What makes a minibinder better against shikimate kinase

The target is shikimate kinase from an Actinomycetes bacterium, and the binder is a 65-residue minibinder.

Target sequence: MSASSSLVLVGLMGAGKSSVAAELANKASLRHLDTDRMIEASTGASVADLFAAEGEEAFRSLEFVALKEALASKERVVISTGGGIVTHDDARLLLEEHAPVVFLDVSVPVALERIGENAHERPLLGEDPFFSLTVLDRHRRLFYERVADLTMNVDEKSVEEIADQILERVGSSS
Starting binder sequence: MIKFSDFSPRAQKLIESIMRQMGLSKKEVLDLAYDYIESNGSDDDKSDDELIIKALKAIQKVAAQ

This is the structural model for those sequences.
């Protein structure tokens, strides 16, 4: 494996994956690829509409394809992923083989607060968002931990602080 | 403390299905179900079995996302 592999960010909805990926890309002079945006560009439909129309299994397959395409980039990139990518068996195996994968570890209360501050983004959390995030956290945590080379707690850190710490740790952990 | 054998066969099947789907222990599944019941309140005159089944179905719906 080369010393400079693309960075992949995983984590729960509300962890700040896209914002942190954008900051990392800016600081490292790399492109930022977001798998949701890649899916939307390739299909012409929003990820919310695709999930509603096609169902979870079909949507997770689209996420897996987007992840493979992003990792196949000839340039080193920063990749932000959807929170559910790790539930897809083949995507999880691909992430386990890749380095570095960074798990942005957010607590449920903080994740909920951050989702509420993005009013233009509708959570797919139903009538009880705290319960839903708790279930998703319990279901996915071991998957995030399994694929991650670095876990970064984000609860009390700015996007810039998180990006700086990732860049420091990725270089020192190699 | 409620033993697993005290749940109806329908509830037992749901618990086992969630355990496989999410990779959780029986205790973890029940903890989530009781959290749902506590948070959503039960002002209805429903049996314990009906409340548990409703909570287990809520867990399945979220986990499918």
């Amino acid at each position: 494996m080369s010393a400079s592999s693309s960075l992949v960010l995983v984590g729960l909805m509300g962890a700040g994956k896209s914002s942190v990926a954008a900051e990392l890309a800016n600081k490292a002079s790399l492109r930022h690829l977001d798998t949701d945006r890649m899916i939307e560009a390739s299909t012409g439909a929003s990820v919310a509409d695709l999930f509603a129309a096609e169902g979870e299994e079909a949507f997770r397959s689209l996420e897996f394809v987007a992840l493979k395409e992003a990792l196949a980039s000839k340039e080193r990139v920063v990749i932000s992923t959807g929170g559910g990518i790790v539930t897809h068996d083949d995507a999880r195996l691909l992430l386990e083989e890749h380095a570095p994968v960074v798990f942005l570890d957010v607590s449920v209360p903080v994740a909920l607060e951050r989702i509420g501050e993005n009013a233009h983004e509708r959570p797919l959390l139903g009538e009880d968002p705290f319960f839903s995030l708790t279930v998703l956290d319990r279901h996915r945590r071991l998957f995030y931990e399994r694929v991650a080379d670095l876990t970064m707690n984000v609860d009390e850190k700015s996007v810039e602080e998180i990006a700086d710490q990732i860049l420091e740790r990725v270089g020192s952990s190699s | 403390m409620i033993k697993f054998s005290d749940f109806s066969p329908r509830a037992q099947k749901l618990i086992e299905s969630i355990m496989r789907q999410m990779g959780l222990s029986k205790k973890e599944v029940l903890d989530l179900a009781y959290d749902y019941i506590e948070s959503n309140g039960s002002d209805d005159d429903k049996s314990d079995d009906e409340l548990i089944i409703k909570a287990l179905k809520a867990i399945q719906k979220v986990a499918a996302q």

Every structure and every outcome below is computed rather than measured, so whether any of these designs really binds is unknown.

1. Is M22H/V62A, made on the starting design, likely to make the binder stickier toward the target?
Prediction: No, likely less sticky. The starting design stays the best design so far. Met22, on the binder's first helix, lies against the target's His139, while Val62, on the third helix, rests on Ser132, Val135 and Leu136. With His22 and Ala62 in place, the model no longer settles on a trustworthy placement. A likely reason is that polar His gives up some of Met's greasy contact, but the paired mutations cannot be separated.

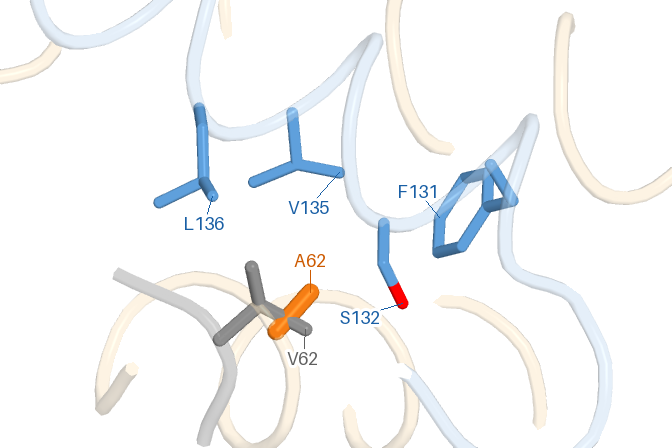
Close-up of V62A, with the old side chain in gray, the new one in orange and the target's Phe131, Ser132, Val135 and Leu136 in blue. Each close-up shows one of several predicted models, with close polar atoms joined by dashes; a bond that most other predictions lack is treated as absent in the text.

2. Does D35E/V62L strengthen how the binder holds onto the target?
Prediction: No, binding gets weaker, and the mutant is set aside. Asp35, on the second helix, has no lasting contact with the target to lose. Val62 does, against Ser132, Val135 and Leu136, and neither new side chain is placed reliably. Leu is larger than Val, so it may be too big for the space at 62, although D35E came along with it.

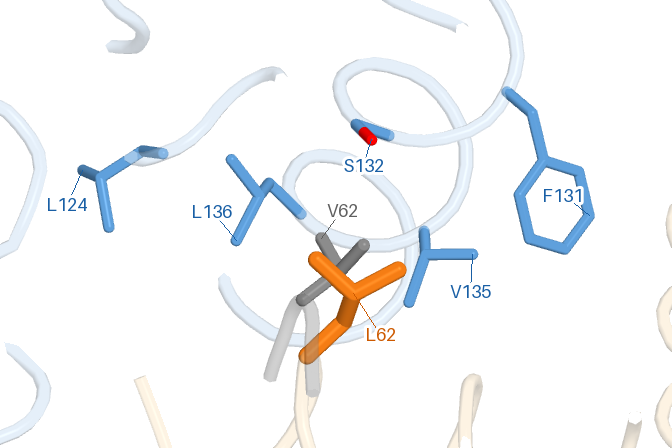
Close-up of V62L beside the target's Leu124, Phe131, Ser132, Val135 and Leu136.

3. How does V62I/Q65E alter the way the binder recognises the target?
Prediction: Recognition worsens, so the starting design is still the one to beat. Gln65, at the binder's tail end, uses its backbone to hydrogen-bond with the target's Arg60 and Arg140. Glu65 brings a negative charge near those two arginines, which might sound helpful, yet the predicted pose becomes unreliable. The extra bulk of Ile62 over Val may be part of the trouble, but the pairing leaves this open.

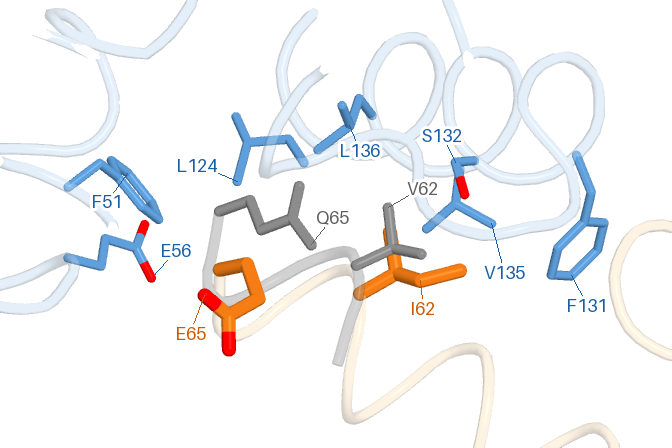
Close-up of V62I and Q65E, with the target's Phe51, Glu56, Leu124, Phe131, Ser132, Val135 and Leu136.

4. Does the S39R/V62A variant retain less affinity for the target than the best design so far?
Prediction: No, it is expected to hold more. This mutant becomes the best design so far. Ser39, on the second helix, makes only slight contact with the target's Asp128. Arg39 forms a salt bridge with Asp128 and also lies against Phe130. Ala62 keeps Ser132 and Val135 but gives up Leu136. The likely gain is the attraction between opposite charges at 39, while Ala62 is at least tolerated in this company.

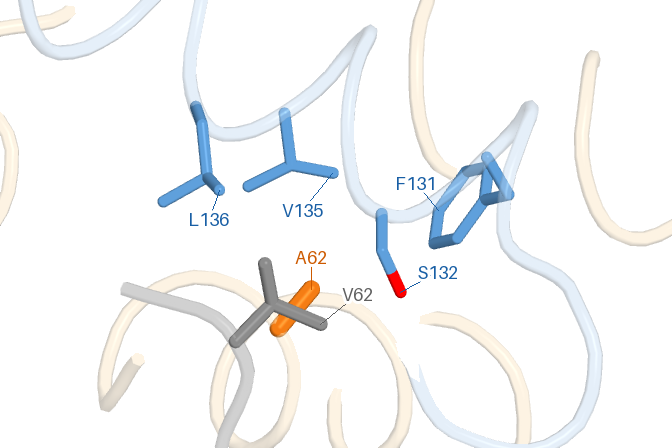
Close-up of V62A next to the target's Phe131, Ser132, Val135 and Leu136.

5. Would the Y36E/A64Y variant hurt the binder's grip on the target?
Prediction: Yes, it would be expected to weaken binding badly. The mutant is dropped. Tyr36, on the second helix, sits against the target's Phe131, and Ala64, on the third, lightly grazes Phe51 and Glu56. Neither replacement has a dependable position. Glu36 swaps an aromatic ring for a charge beside a greasy Phe, a plausible cause of harm, though the much bulkier Tyr64 could share the blame.

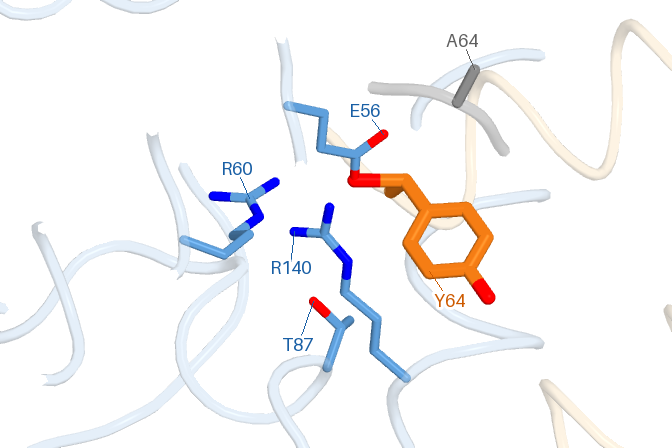
Close-up of A64Y, with the target's Glu56, Arg60, Thr87 and Arg140.

6. Is M22L/A63G likely to make the binder stickier toward the target?
Prediction: Yes, likely stickier, and the mutant is carried forward. Met22 had been resting on the target's Val135 and His139. Leu22 keeps His139, lets go of Val135, and gains a hydrogen bond from its own backbone to His139. On the third helix, Gly63 loses only Ala's faint touch on Glu56. The new hydrogen bond may account for the gain, but the two mutations were not tested apart.

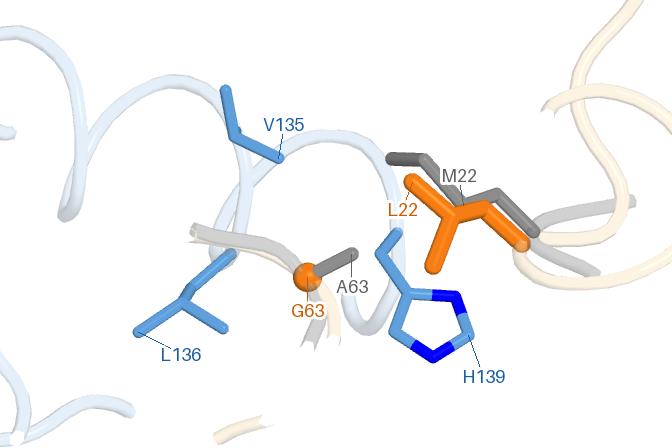
Close-up of M22L and A63G, with the target's Val135, Leu136 and His139.

7. Does S5E/E38D strengthen how the binder holds onto the target?
Prediction: No, binding stays roughly where it was, and the best design so far is kept. Residue 5 lies in the binder's opening loop and residue 38 on its second helix, and neither has a steady contact with the target before or after. The only recorded loss is elsewhere, where Gln65 no longer rests on Leu124. Changes made away from the contact surface would be expected to matter little.

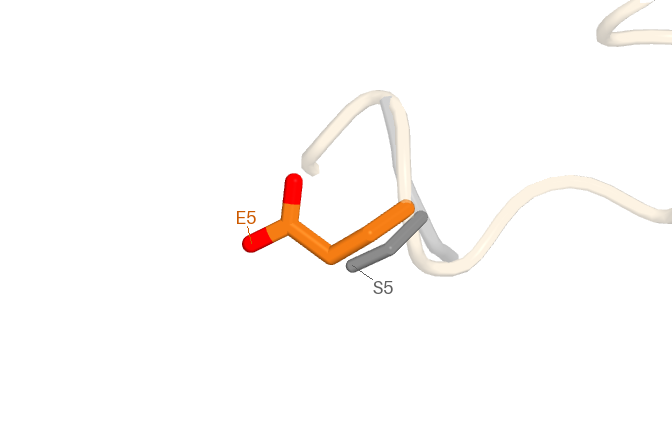
Close-up of S5E, where no target residue is near enough to be drawn.

8. How does Q21N/L22A alter the way the binder recognises the target?
Prediction: Recognition worsens sharply, so this mutant goes no further. Leu22 both rests on the target's His139 and hydrogen-bonds to it through its backbone; Gln21, its neighbour on the first helix, only grazes the same residue. After the change, neither position can be placed with confidence. Ala is much smaller than Leu, so lost greasy surface at 22 is a fair suspicion, with Q21N as a possible accomplice.

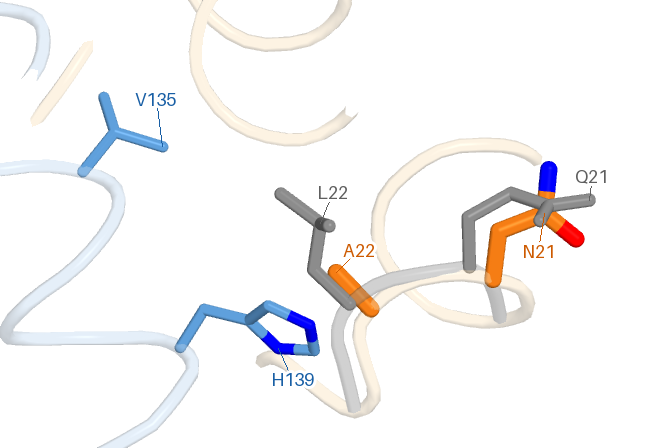
Close-up of Q21N and L22A, laid onto the earlier design's pose, with the target's Val135 and His139.

9. Does the L22Q/A64K variant retain less affinity for the target than the best design so far?
Prediction: Yes, it is expected to retain far less, and it is not adopted. Leu22 again stands to lose its contacts with the target's His139, and Ala64 its light touch on Phe51 and Glu56. No reliable pose replaces them. Gln is polar where Leu is greasy, which may suit this spot poorly. Lys64 is long and charged, and its share of the damage is unknown.

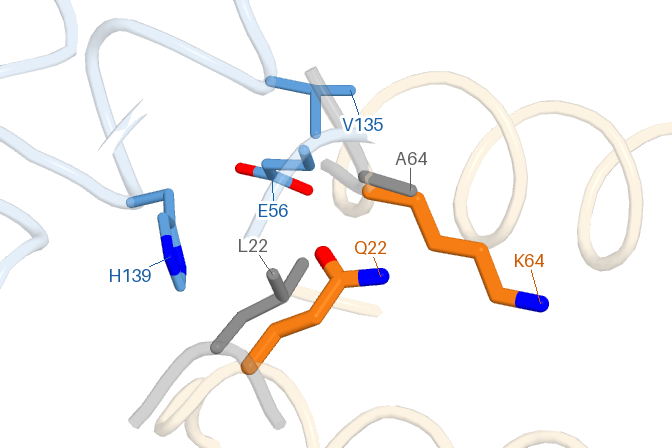
Close-up of L22Q and A64K, with the target's Glu56, Val135 and His139.

10. Would the R39M/Q65I variant hurt the binder's grip on the target?
Prediction: No, binding should hold steady, and with no gain the best design so far is unchanged. In the model used for this comparison, Arg39 rests on the target's Phe130 without its earlier salt bridge. Met39 touches both Phe130 and Phe131. Ile65 keeps the backbone hydrogen bonds to Arg60 and Arg140, stays on Leu124 and Leu136, and adds Leu125. The contacts alone do not explain why these additions bring no predicted benefit.

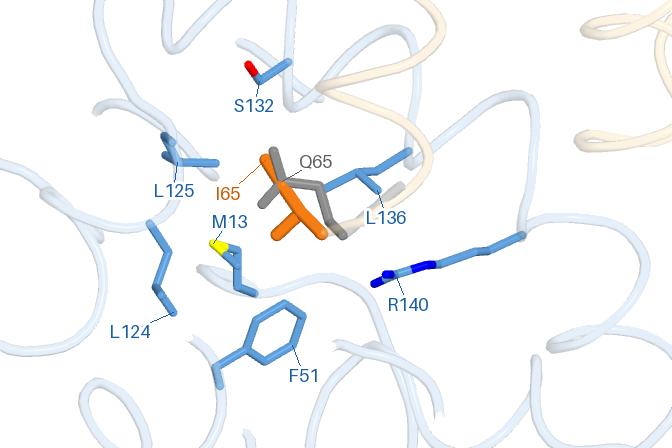
Close-up of Q65I, with the target's Met13, Phe51, Leu124, Leu125, Ser132, Leu136 and Arg140.

11. Is A58S/I59G likely to make the binder stickier toward the target?
Prediction: No, likely much less sticky. The mutant is discarded. Both residues are on the third helix: Ala58 brushes the target's Phe131, while Ile59 rests firmly on Phe131 and Val135. Those contacts give way to an uncertain pose. Gly has no side chain to cover the two greasy target residues, which probably hurts, though A58S is not ruled out as a contributor.

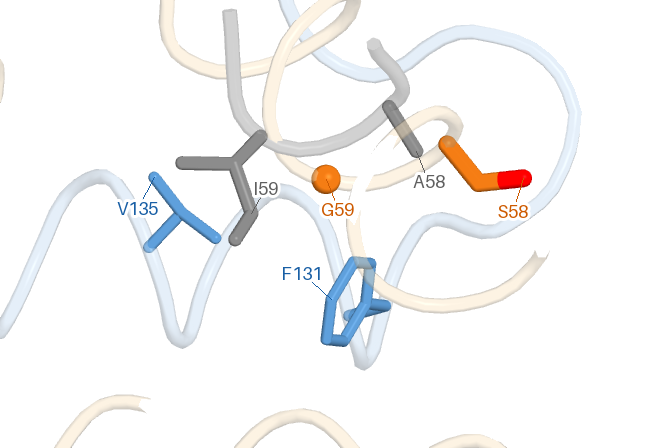
Close-up of A58S and I59G, with the target's Phe131 and Val135.

12. Does D31E/Q65L strengthen how the binder holds onto the target?
Prediction: Yes, it strengthens binding, and this mutant becomes the best design so far. Asp31, on the second helix, only grazes the target's Arg138; Glu31 forms a salt bridge with it. Leu65 keeps the backbone hydrogen bonds to Arg60 and Arg140 and adds Leu125 to its contacts with Leu124 and Leu136. Glu carries the same charge as Asp on a longer side chain, which may help it engage Arg138. Leu65 may contribute too.

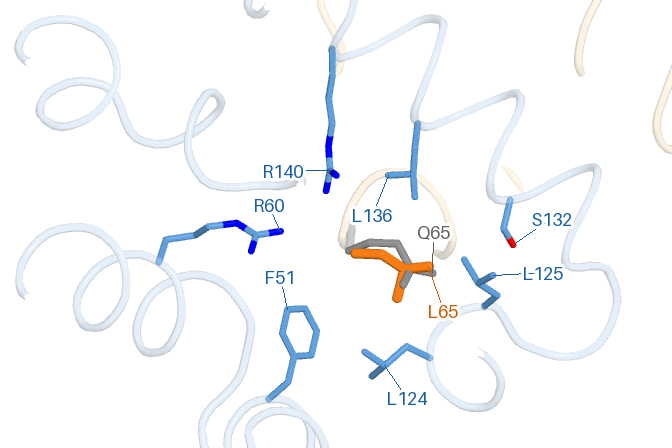
Close-up of Q65L, with the target's Phe51, Arg60, Leu124, Leu125, Ser132, Leu136 and Arg140.

13. How does E31R/R39M alter the way the binder recognises the target?
Prediction: Recognition worsens sharply, and the mutant is rejected. Before the change, Glu31 is bridged to the target's Arg138, and Arg39 to Asp128 while also resting on Phe130. Afterwards, both positions are uncertain. Arg31 would place like charges near each other at Arg138, a likely source of trouble. Met39 was tolerated in an earlier pairing, but its part here is not isolated.

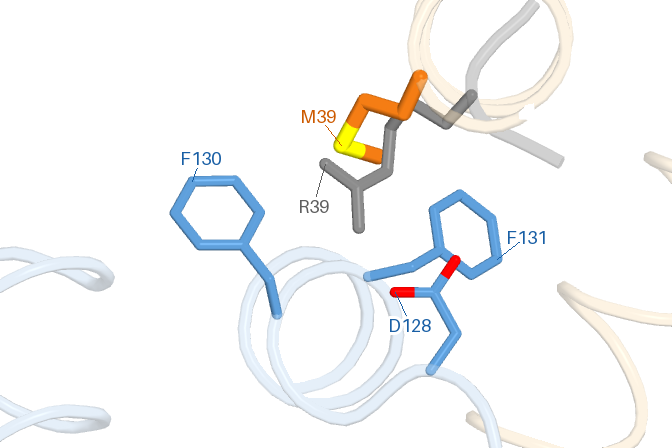
Close-up of R39M, with the target's Asp128, Phe130 and Phe131.

14. Does the L32Q/Y36M variant retain less affinity for the target than the best design so far?
Prediction: Yes, it is expected to retain far less, so nothing is carried over. Leu32 rests on the target's Phe131, Val135 and Arg138, and Tyr36 on Phe131, both from the second helix. With both replaced, the pose is no longer credible. Gln32 puts a polar group on a largely greasy patch, and Met36 removes an aromatic ring; either could matter.

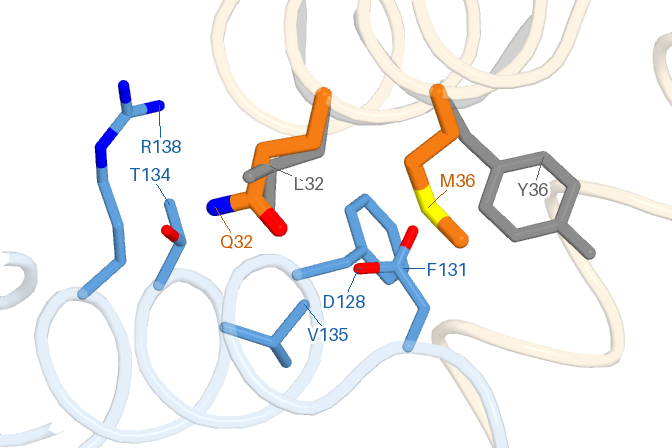
Close-up of L32Q and Y36M, laid onto the earlier design's pose, with the target's Asp128, Phe131, Thr134, Val135 and Arg138.

15. Would the L22Q/E31P variant hurt the binder's grip on the target?
Prediction: Yes, it would be expected to weaken binding severely. The best design so far remains in place. Leu22 has its contacts with the target's His139 at stake, and Glu31 its salt bridge to Arg138. Neither is recovered in a dependable model. Pro31 has no charge to offer Arg138, and Gln22 is again polar in place of greasy; the two effects cannot be told apart.

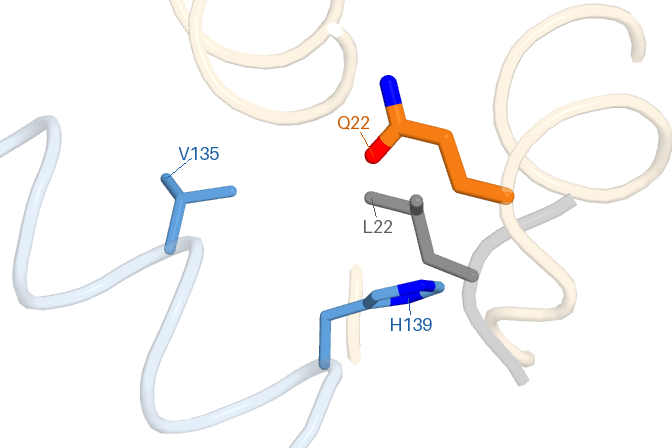
Close-up of L22Q, with the target's Val135 and His139.

16. Is E31H/L32K likely to make the binder stickier toward the target?
Prediction: No, likely far less sticky, and the mutant is abandoned. These neighbours on the second helix both meet the target's Arg138, Glu31 by salt bridge and Leu32 by contact that also takes in Phe131 and Val135. The replacements have no trustworthy placement. Removing a negative charge and adding a positive one near Arg138 probably works against binding.

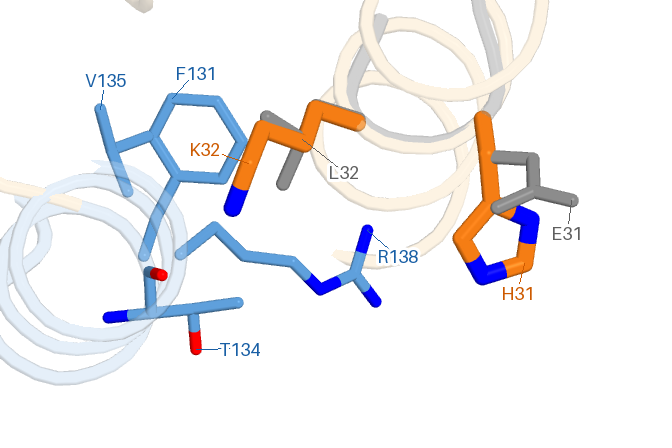
Close-up of E31H and L32K, laid onto the earlier design's pose, with the target's Phe131, Thr134, Val135 and Arg138.

17. Does G63S/L65F strengthen how the binder holds onto the target?
Prediction: No, binding gets weaker, and the best design so far stands. Phe65 keeps all of Leu65's recorded contacts: the backbone hydrogen bonds to Arg60 and Arg140, and the three leucines at 124, 125 and 136. Ser63 loses only a faint touch on His139. Elsewhere, Leu32 no longer rests on Phe131. These small shifts do not clearly explain the result.

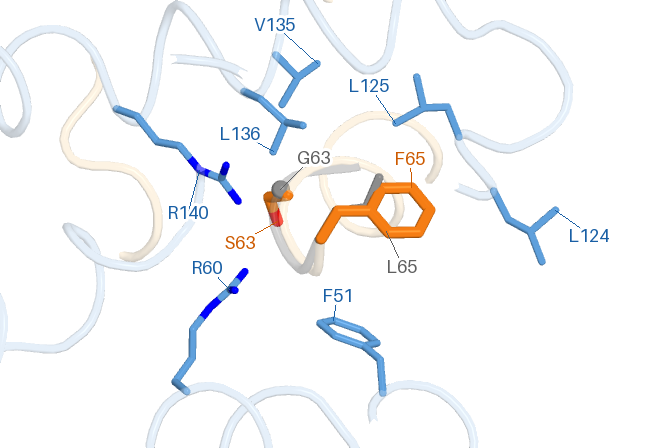
Close-up of G63S and L65F, with the target's Phe51, Arg60, Leu124, Leu125, Val135, Leu136 and Arg140.

18. How does F7L/D35L alter the way the binder recognises the target?
Prediction: Recognition improves by a large margin, and this mutant becomes the best design so far. Residue 7, in the opening loop, has no steady target contact before or after. Asp35, on the second helix, merely grazes the target's Phe131, whereas Leu35 rests on both Phe131 and Thr134. A greasy side chain probably suits Phe131 better than a charged one, though a contribution from F7L cannot be excluded.

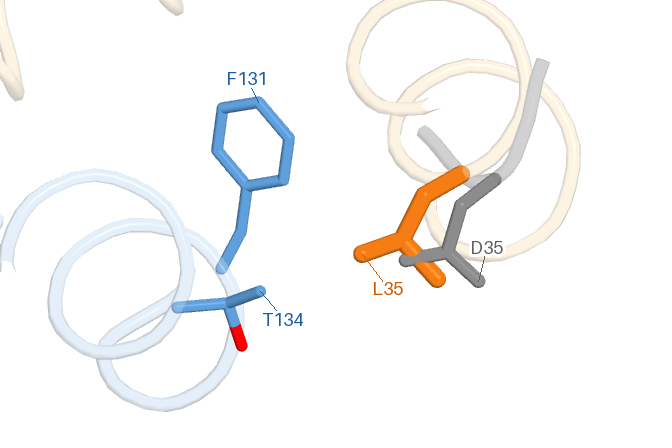
Close-up of D35L, with the target's Phe131 and Thr134.

The last mutant is the best overall, and is predicted to be far better than the starting design.

Final binder sequence: MIKFSDLSPRAQKLIESIMRQLGLSKKEVLELAYLYIERNGSDDDKSDDELIIKALKAIQKAGAL

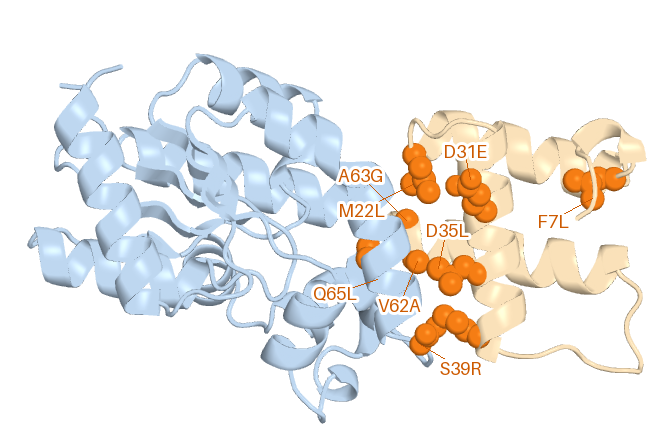
The whole final complex, with the target in pale blue, the binder in pale orange, and the side chains that differ from the start shown as orange spheres.

What this target wants from a binder

The predictions favor a greasy surface with charges at chosen points. Most mutations came in pairs, so these lessons are tentative.

On the second helix, Leu32, Leu35 and Tyr36 cover the target's Phe131, Val135, Thr134 and Arg138 between them. Greasy side chains are favored at 32 and 35, and an aromatic one at 36; polar or charged replacements at 32 and 36 appear only in failing pairs. Glu31 suits Arg138, and Arg, His or Pro there each accompany a large predicted loss. Arg39 suits Asp128 and Phe130, though Met39 once held level.

On the first helix, Leu22 is favored beside His139, over His, Ala or Gln. On the third, Ile59 covers Phe131 and Val135, and position 62 seems to prefer a small side chain: Ala sits in the final design, while Leu and Ile appear only in weaker mutants. Ala64 is best left small, as Tyr and Lys both came with heavy losses.

At the tail, Leu65 meets the leucines at 124, 125 and 136 while its backbone reaches Arg60 and Arg140. Ile held level there in its pairing, whereas Glu and Phe came with losses. Leu24, resting on Arg138, and Asn40, hydrogen-bonded to Asp128, were never changed, so their importance is untested.

Above all, the predictions advise against placing positive charge near Arg138, or polar groups where Leu22 and Leu32 sit.